# Antibody Fv mutations against a polymerase beta nucleotidyltransferase domain-containing protein

The target is a polymerase beta nucleotidyltransferase domain-containing protein from Gammaproteobacteria.

Target sequence: MDCGLNERVIRQIQQVMAENPEIGKAILYGSRAKGNYRNGSDIDLTLIADNEASLILDSIYQLDEQLDALFLPYSFDLSILSEIDNSNLVQHIQRVGVVFYQKISKNSVEIS

Starting Fv: VH: EVQLQQSGPELVKPGASVKMSCKASGYTFTKYGMHWVKQKPGQGLEWIGYIDPKTGKTKYNEKFKGKATLTSDKSSSTAYMELSSLTSEDSAVYYCARGGSTHYWGQGTLVTVSA VL: DIVMTQSPATLSVTPGDRVSLSCRASQSIKNKLHWYRQKSHESPRLLIKYATTLESGIPSRFSGSGSGSDFTLSINSVEPEDVGVYYCQNKRGVVLTFGSGTKLEIK

All structures and binding outcomes here are computed predictions, not measurements.

## The target helix around E65 and D68

Round 1. If you make H:G33A/L:K32S, predicted binding drops sharply. (H: and L: mark the binder's heavy and light chains, each numbered sequentially; target residues have no prefix.) In the starting design, the backbone of H:G33 in CDR-H1 hydrogen-bonds to E65, while L:K32 in CDR-L1 makes a salt bridge with D64 and a hydrogen bond to the F76 backbone. The variant has no reliable pose to inspect, though serine plausibly lacks the charge and reach to replace lysine. The start remains the working design.

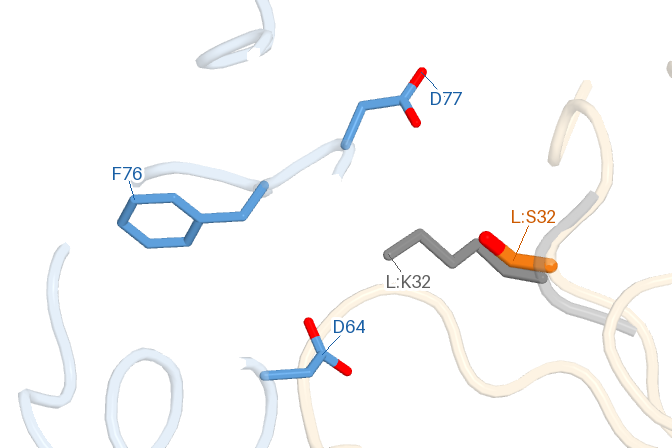
L:K32S near D64, F76 and D77, with the variant laid onto the earlier pose: old side chain gray, new one orange, target residues blue. Only one of the repeated predictions is pictured each time, with dashes for its possible hydrogen bonds; only those that persist from model to model count as bonds in the text.

Round 2. Change: H:T58L/L:V94F. Predicted effect on the binder's hold: much looser. H:T58 in CDR-H2 grazes F71, and leucine makes no lasting contact. In CDR-L3, L:V94 rests against D68, whereas phenylalanine lies against A69 and F71. The ring may be too bulky despite its hydrophobic partners. Both mutations are dropped.

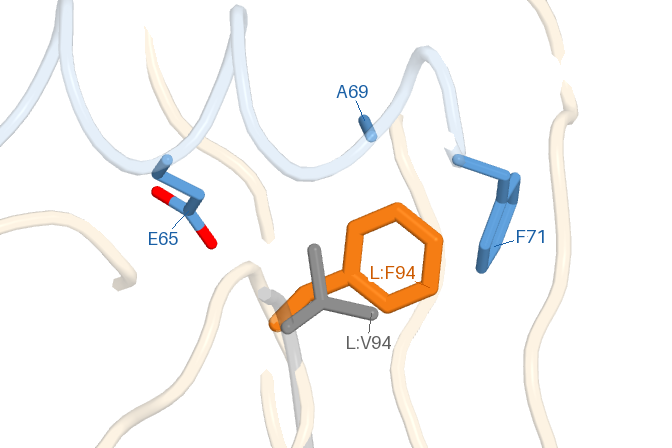
L:V94F near E65, A69 and F71, with the old binder laid onto the new pose.

Round 3. The L:I29V/L:G93M substitutions enhance predicted affinity. Neither residue at L:29 in CDR-L1 has a steady target contact. In CDR-L3, L:G93 only brushes D68, but methionine hydrogen-bonds to it through the backbone. H:Y50 and L:V94 also gain packing on A69, and L:K91 on E65, while L:K49 leaves Y61. The loop may be seated better against the helix. This becomes the working design.

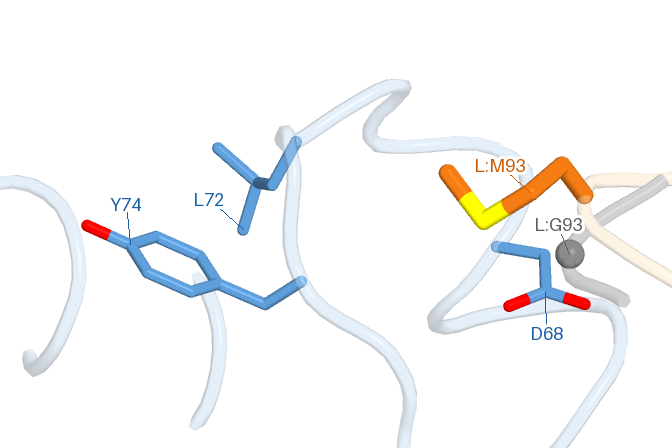
L:G93M with D68, L72 and Y74.

Round 4. If the binder takes on H:Y50H/L:V94A, its predicted engagement is impaired. H:Y50 in CDR-H2 covers E65 and A69; the smaller histidine merely skims F71. Alanine at L:94 keeps F71 and trades valine's packing on D68 and A69 for a backbone hydrogen bond to D68. Elsewhere, L:H34 loses its contacts with Y61. Reduced cover over the helix may outweigh the new bond, and neither mutation is kept.

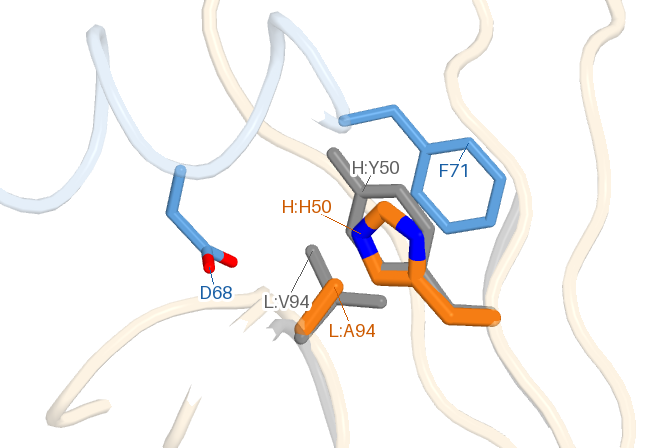
L:V94A and H:Y50H near D68 and F71, with the old binder laid onto the new pose.

## The helix around D58 and Q62

Round 5. The complex bearing H:G99M/L:R92V is predicted to be looser than with the working design. H:G99 in CDR-H3 lightly touches Q62 and E65, and methionine only E65. Valine at L:92 gives up arginine's faint contacts with D68 and S75. H:S101 gains packing on D58 and a backbone hydrogen bond to Q62, but H:H35 and H:Y50 lose contacts with E65. Removing a positive charge near D68 could contribute to the decline. The pair is set aside.

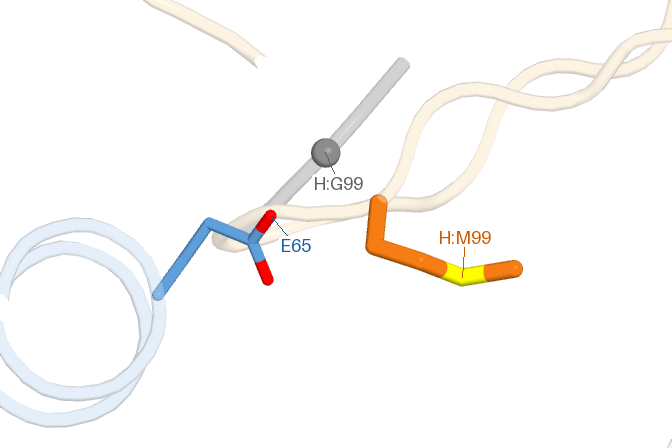
H:G99M beside E65.

Round 6. If you make H:Y32N/H:G99M, predicted binding goes up. H:Y32 in CDR-H1 leans on Q62, and asparagine hydrogen-bonds to it instead, a natural pairing of amides. H:M99 again only grazes E65, and the round 5 shifts at H:S101, H:H35 and H:Y50 recur. Since H:G99M appears in both rounds, the difference points to its partner: H:Y32N helping, L:R92V hurting, or both. The working design takes on this pair.

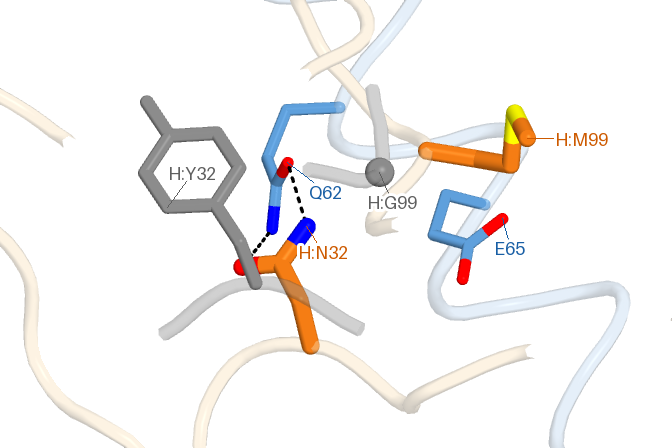
H:Y32N and H:G99M with Q62 and E65.

Round 7. Change: H:K59M/L:K49V. Expected effect on the hold: far looser. Methionine at H:59 in CDR-H2 lies against F71 just as lysine does. The framework residue L:K49 packs against Y61 and forms a salt bridge with D58; valine keeps only the packing. That lost bridge is the likeliest cost, although both mutations remove positive charge facing an acidic target. Both lysines stay.

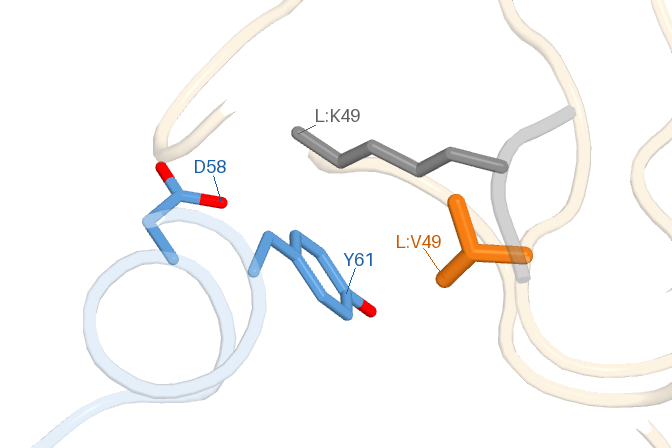
L:K49V with D58 and Y61.

Round 8. The H:H35F/L:K49E substitutions greatly reduce predicted affinity. H:H35 in CDR-H1 sits at the edge of E65, and L:K49 engages D58 and Y61. The variant cannot be placed with confidence, so its contacts are unknown. Glutamate would presumably repel D58, and phenylalanine offers E65 no polar partner. The working design is unchanged.

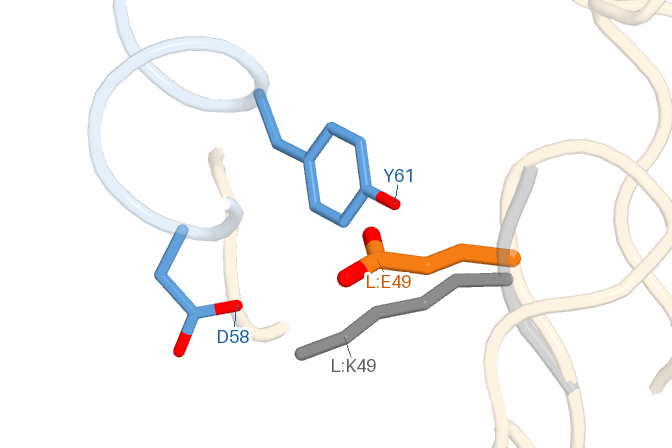
L:K49E near D58 and Y61, with the variant laid onto the earlier pose.

## A69, F71 and the neighboring helix face

Round 9. If the binder takes on H:D52V/L:V94A, its predicted engagement is enhanced. H:D52 in CDR-H2 has no stable contact, whereas valine nestles against A69 and F71. L:A94 exchanges valine's packing on D68 and F71 for the backbone hydrogen bond to D68 seen in round 4. H:G33 and H:Y50 regain hydrogen bonds to E65. Replacing an acid with a small hydrophobe plausibly suits this nonpolar patch amid acidic residues, though neither mutation is tested alone. Both enter the working design.

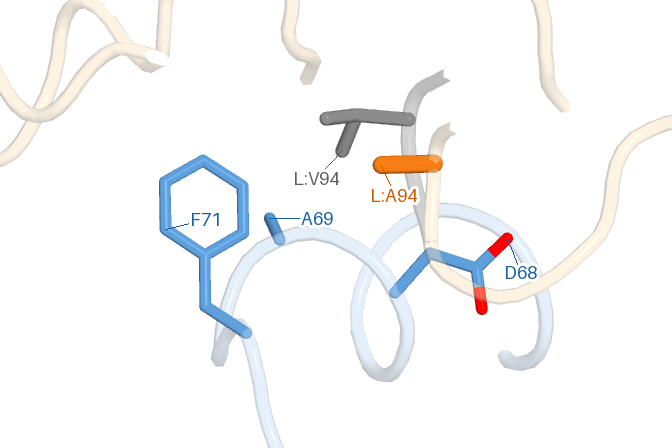
L:V94A with D68, A69 and F71.

Round 10. The complex bearing H:K31A/H:V52W is likely looser than with the working design. H:K31 in CDR-H1 lies along Q66; alanine instead makes a backbone hydrogen bond to Q62. Tryptophan at H:52 keeps A69 but loses F71, suggesting that a compact side chain fits better there. Neither is carried forward.

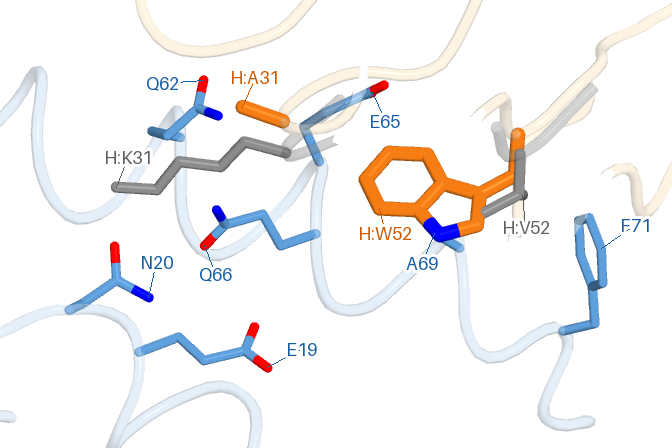
H:V52W and H:K31A with E19, Q62, Q66, A69 and F71.

Round 11. If you make H:K57S/H:G100F, computed binding falls steeply. Serine at H:57 in CDR-H2 retains lysine's contact with F71. H:G100 in CDR-H3 skirts Y61, Q62 and E65, while phenylalanine presses on Q62, E65 and Q66. Meanwhile H:K31 loses Q66, and the hydrogen bonds from H:N32 to Q62 and H:G33 to E65 disappear. The ring may push CDR-H1 off the helix. The pair is discarded.

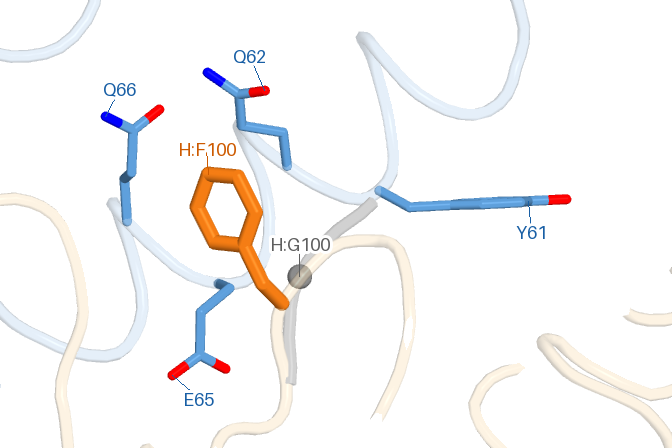
H:G100F with Y61, Q62, E65 and Q66.

Round 12. Change: H:G33S/L:Y50K. Modelled effect on the hold: much looser. Serine at H:33 loses glycine's backbone hydrogen bond to E65 and only brushes E65 and A69. L:Y50 in CDR-L2 packs against Y61 and D64 and hydrogen-bonds to D64; lysine keeps just Y61. H:Y50 also loses its bond to E65, and a new salt bridge from L:K91 to D64 does not make up the deficit. Together with round 1, this hints that H:33 has little room for a side chain. Neither mutation is adopted.

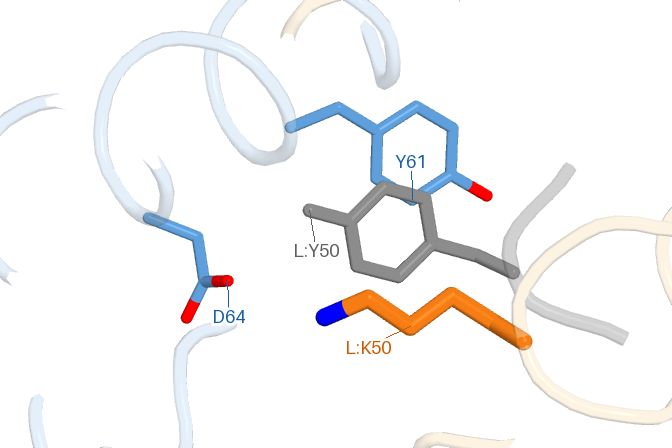
L:Y50K with Y61 and D64.

## The light chain along D64 and the P73–F76 stretch

Round 13. The L:K91H/L:M93Q substitutions are about neutral for predicted affinity. In CDR-L3, histidine trades the salt bridges from L:K91 to E65 and D68 for a hydrogen bond to D64. Glutamine lies against P73 and Y74 as L:M93 does, probably because the two are similar in length. The contacts do not show why losing the bridges costs so little. The working design stays as it is.

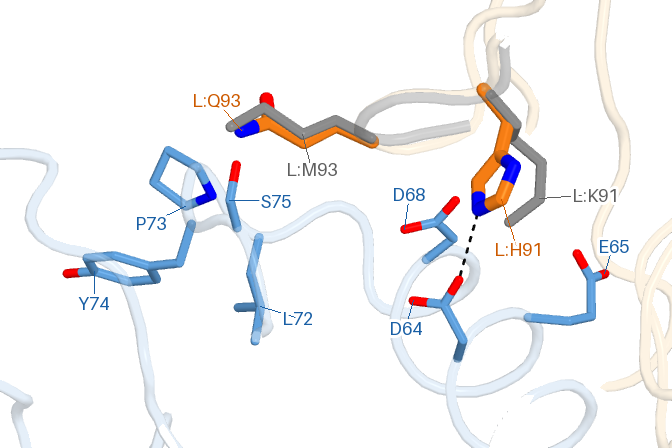
L:M93Q and L:K91H with D64, E65, D68, P73 and Y74.

Round 14. If the binder takes on H:S101F/L:A94Y, its predicted engagement is severely impaired. Phenylalanine at H:101 in CDR-H3 still meets D58 but loses serine's backbone hydrogen bond to Q62. Tyrosine at L:94 reaches F71 and gives up the backbone bond to D68, while L:M93 loses Y74. As in round 2, a ring at L:94 accompanies a large decline, possibly through crowding. The smaller residues stay.

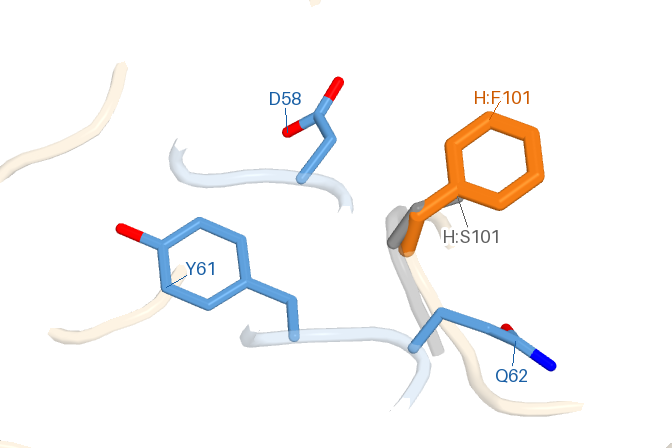
H:S101F with D58, Y61 and Q62.

Round 15. The complex bearing L:K32V/L:K49V is predicted to be looser than with the working design. L:V32 makes no steady contact, abandoning D64 and the F76 backbone. L:V49 loses the bridge to D58 and only grazes L57, D58 and Y61. The heavy chain also shifts, gaining a bond from H:H35 to E65 but losing the H:K54 bridge to E19. Short, uncharged side chains seem poorly matched to these aspartates, so both lysines remain.

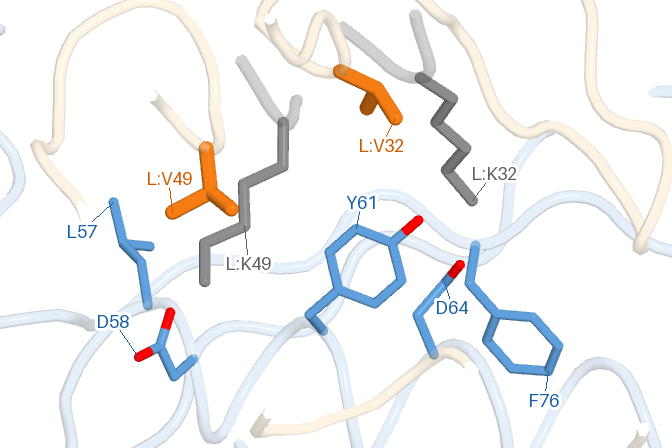
L:K49V and L:K32V with L57, D58, Y61, D64 and F76.

Round 16. If you make H:K57Y/L:K32F, predicted binding goes far down. Tyrosine at H:57 preserves the packing on F71. Phenylalanine at L:32 just touches F76 and can supply neither lysine's salt bridge to D64 nor its hydrogen bond to the F76 backbone. L:A94 also loses its bond to D68. These polar losses probably matter most, and the pair is not kept.

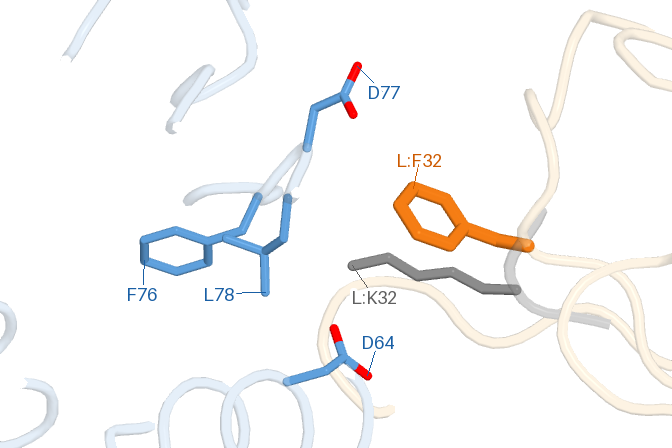
L:K32F with D64, F76, D77 and L78.

## The whole interface

The best design is the working design from round 9, carrying H:Y32N/H:D52V/H:G99M/L:I29V/L:G93M/L:V94A. It is predicted to bind far better than the start, with a confidently modelled interface.

Final Fv: VH: EVQLQQSGPELVKPGASVKMSCKASGYTFTKNGMHWVKQKPGQGLEWIGYIVPKTGKTKYNEKFKGKATLTSDKSSSTAYMELSSLTSEDSAVYYCARMGSTHYWGQGTLVTVSA VL: DIVMTQSPATLSVTPGDRVSLSCRASQSVKNKLHWYRQKSHESPRLLIKYATTLESGIPSRFSGSGSGSDFTLSINSVEPEDVGVYYCQNKRMAVLTFGSGTKLEIK

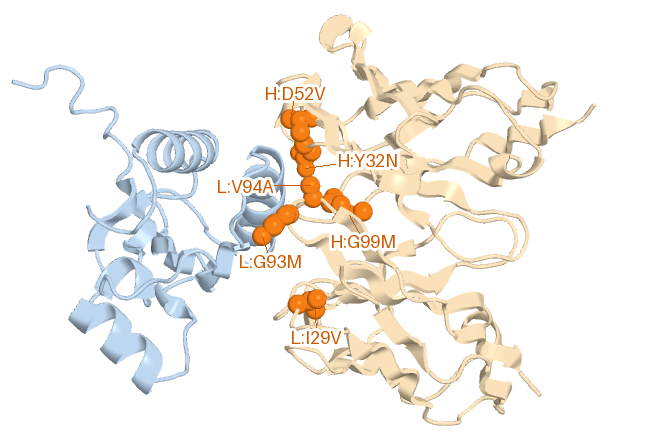
The final complex, with the target pale blue, the binder pale orange and side chains that differ from the start as orange spheres.

Mutations come in pairs throughout, so preferences at single positions are inferences. The predictions favor lysines facing the target's acids, especially L:K32 at D64 and L:K49 at D58, since every variant replacing either fares worse. H:K54 at E19 and L:K30 at D42 form further bridges but are untested. L:91 and L:93 appear more forgiving, accepting histidine and glutamine together.

Along the helix, the predictions favor small residues that allow close hydrogen bonding: H:N32 and H:S101 at Q62, H:G33 at E65 and L:A94 at D68. Tyrosines suit H:50, at E65 and F71, and L:50, at Y61 and D64. A compact hydrophobe at H:52 covers A69 and F71, and a long side chain at L:93 reaches P73 and Y74.

The predictions argue against an acid opposite D58, any side chain at H:33, and bulky rings at H:52, H:100, H:101, L:32 or L:94, where added packing tends to come at the expense of existing contacts.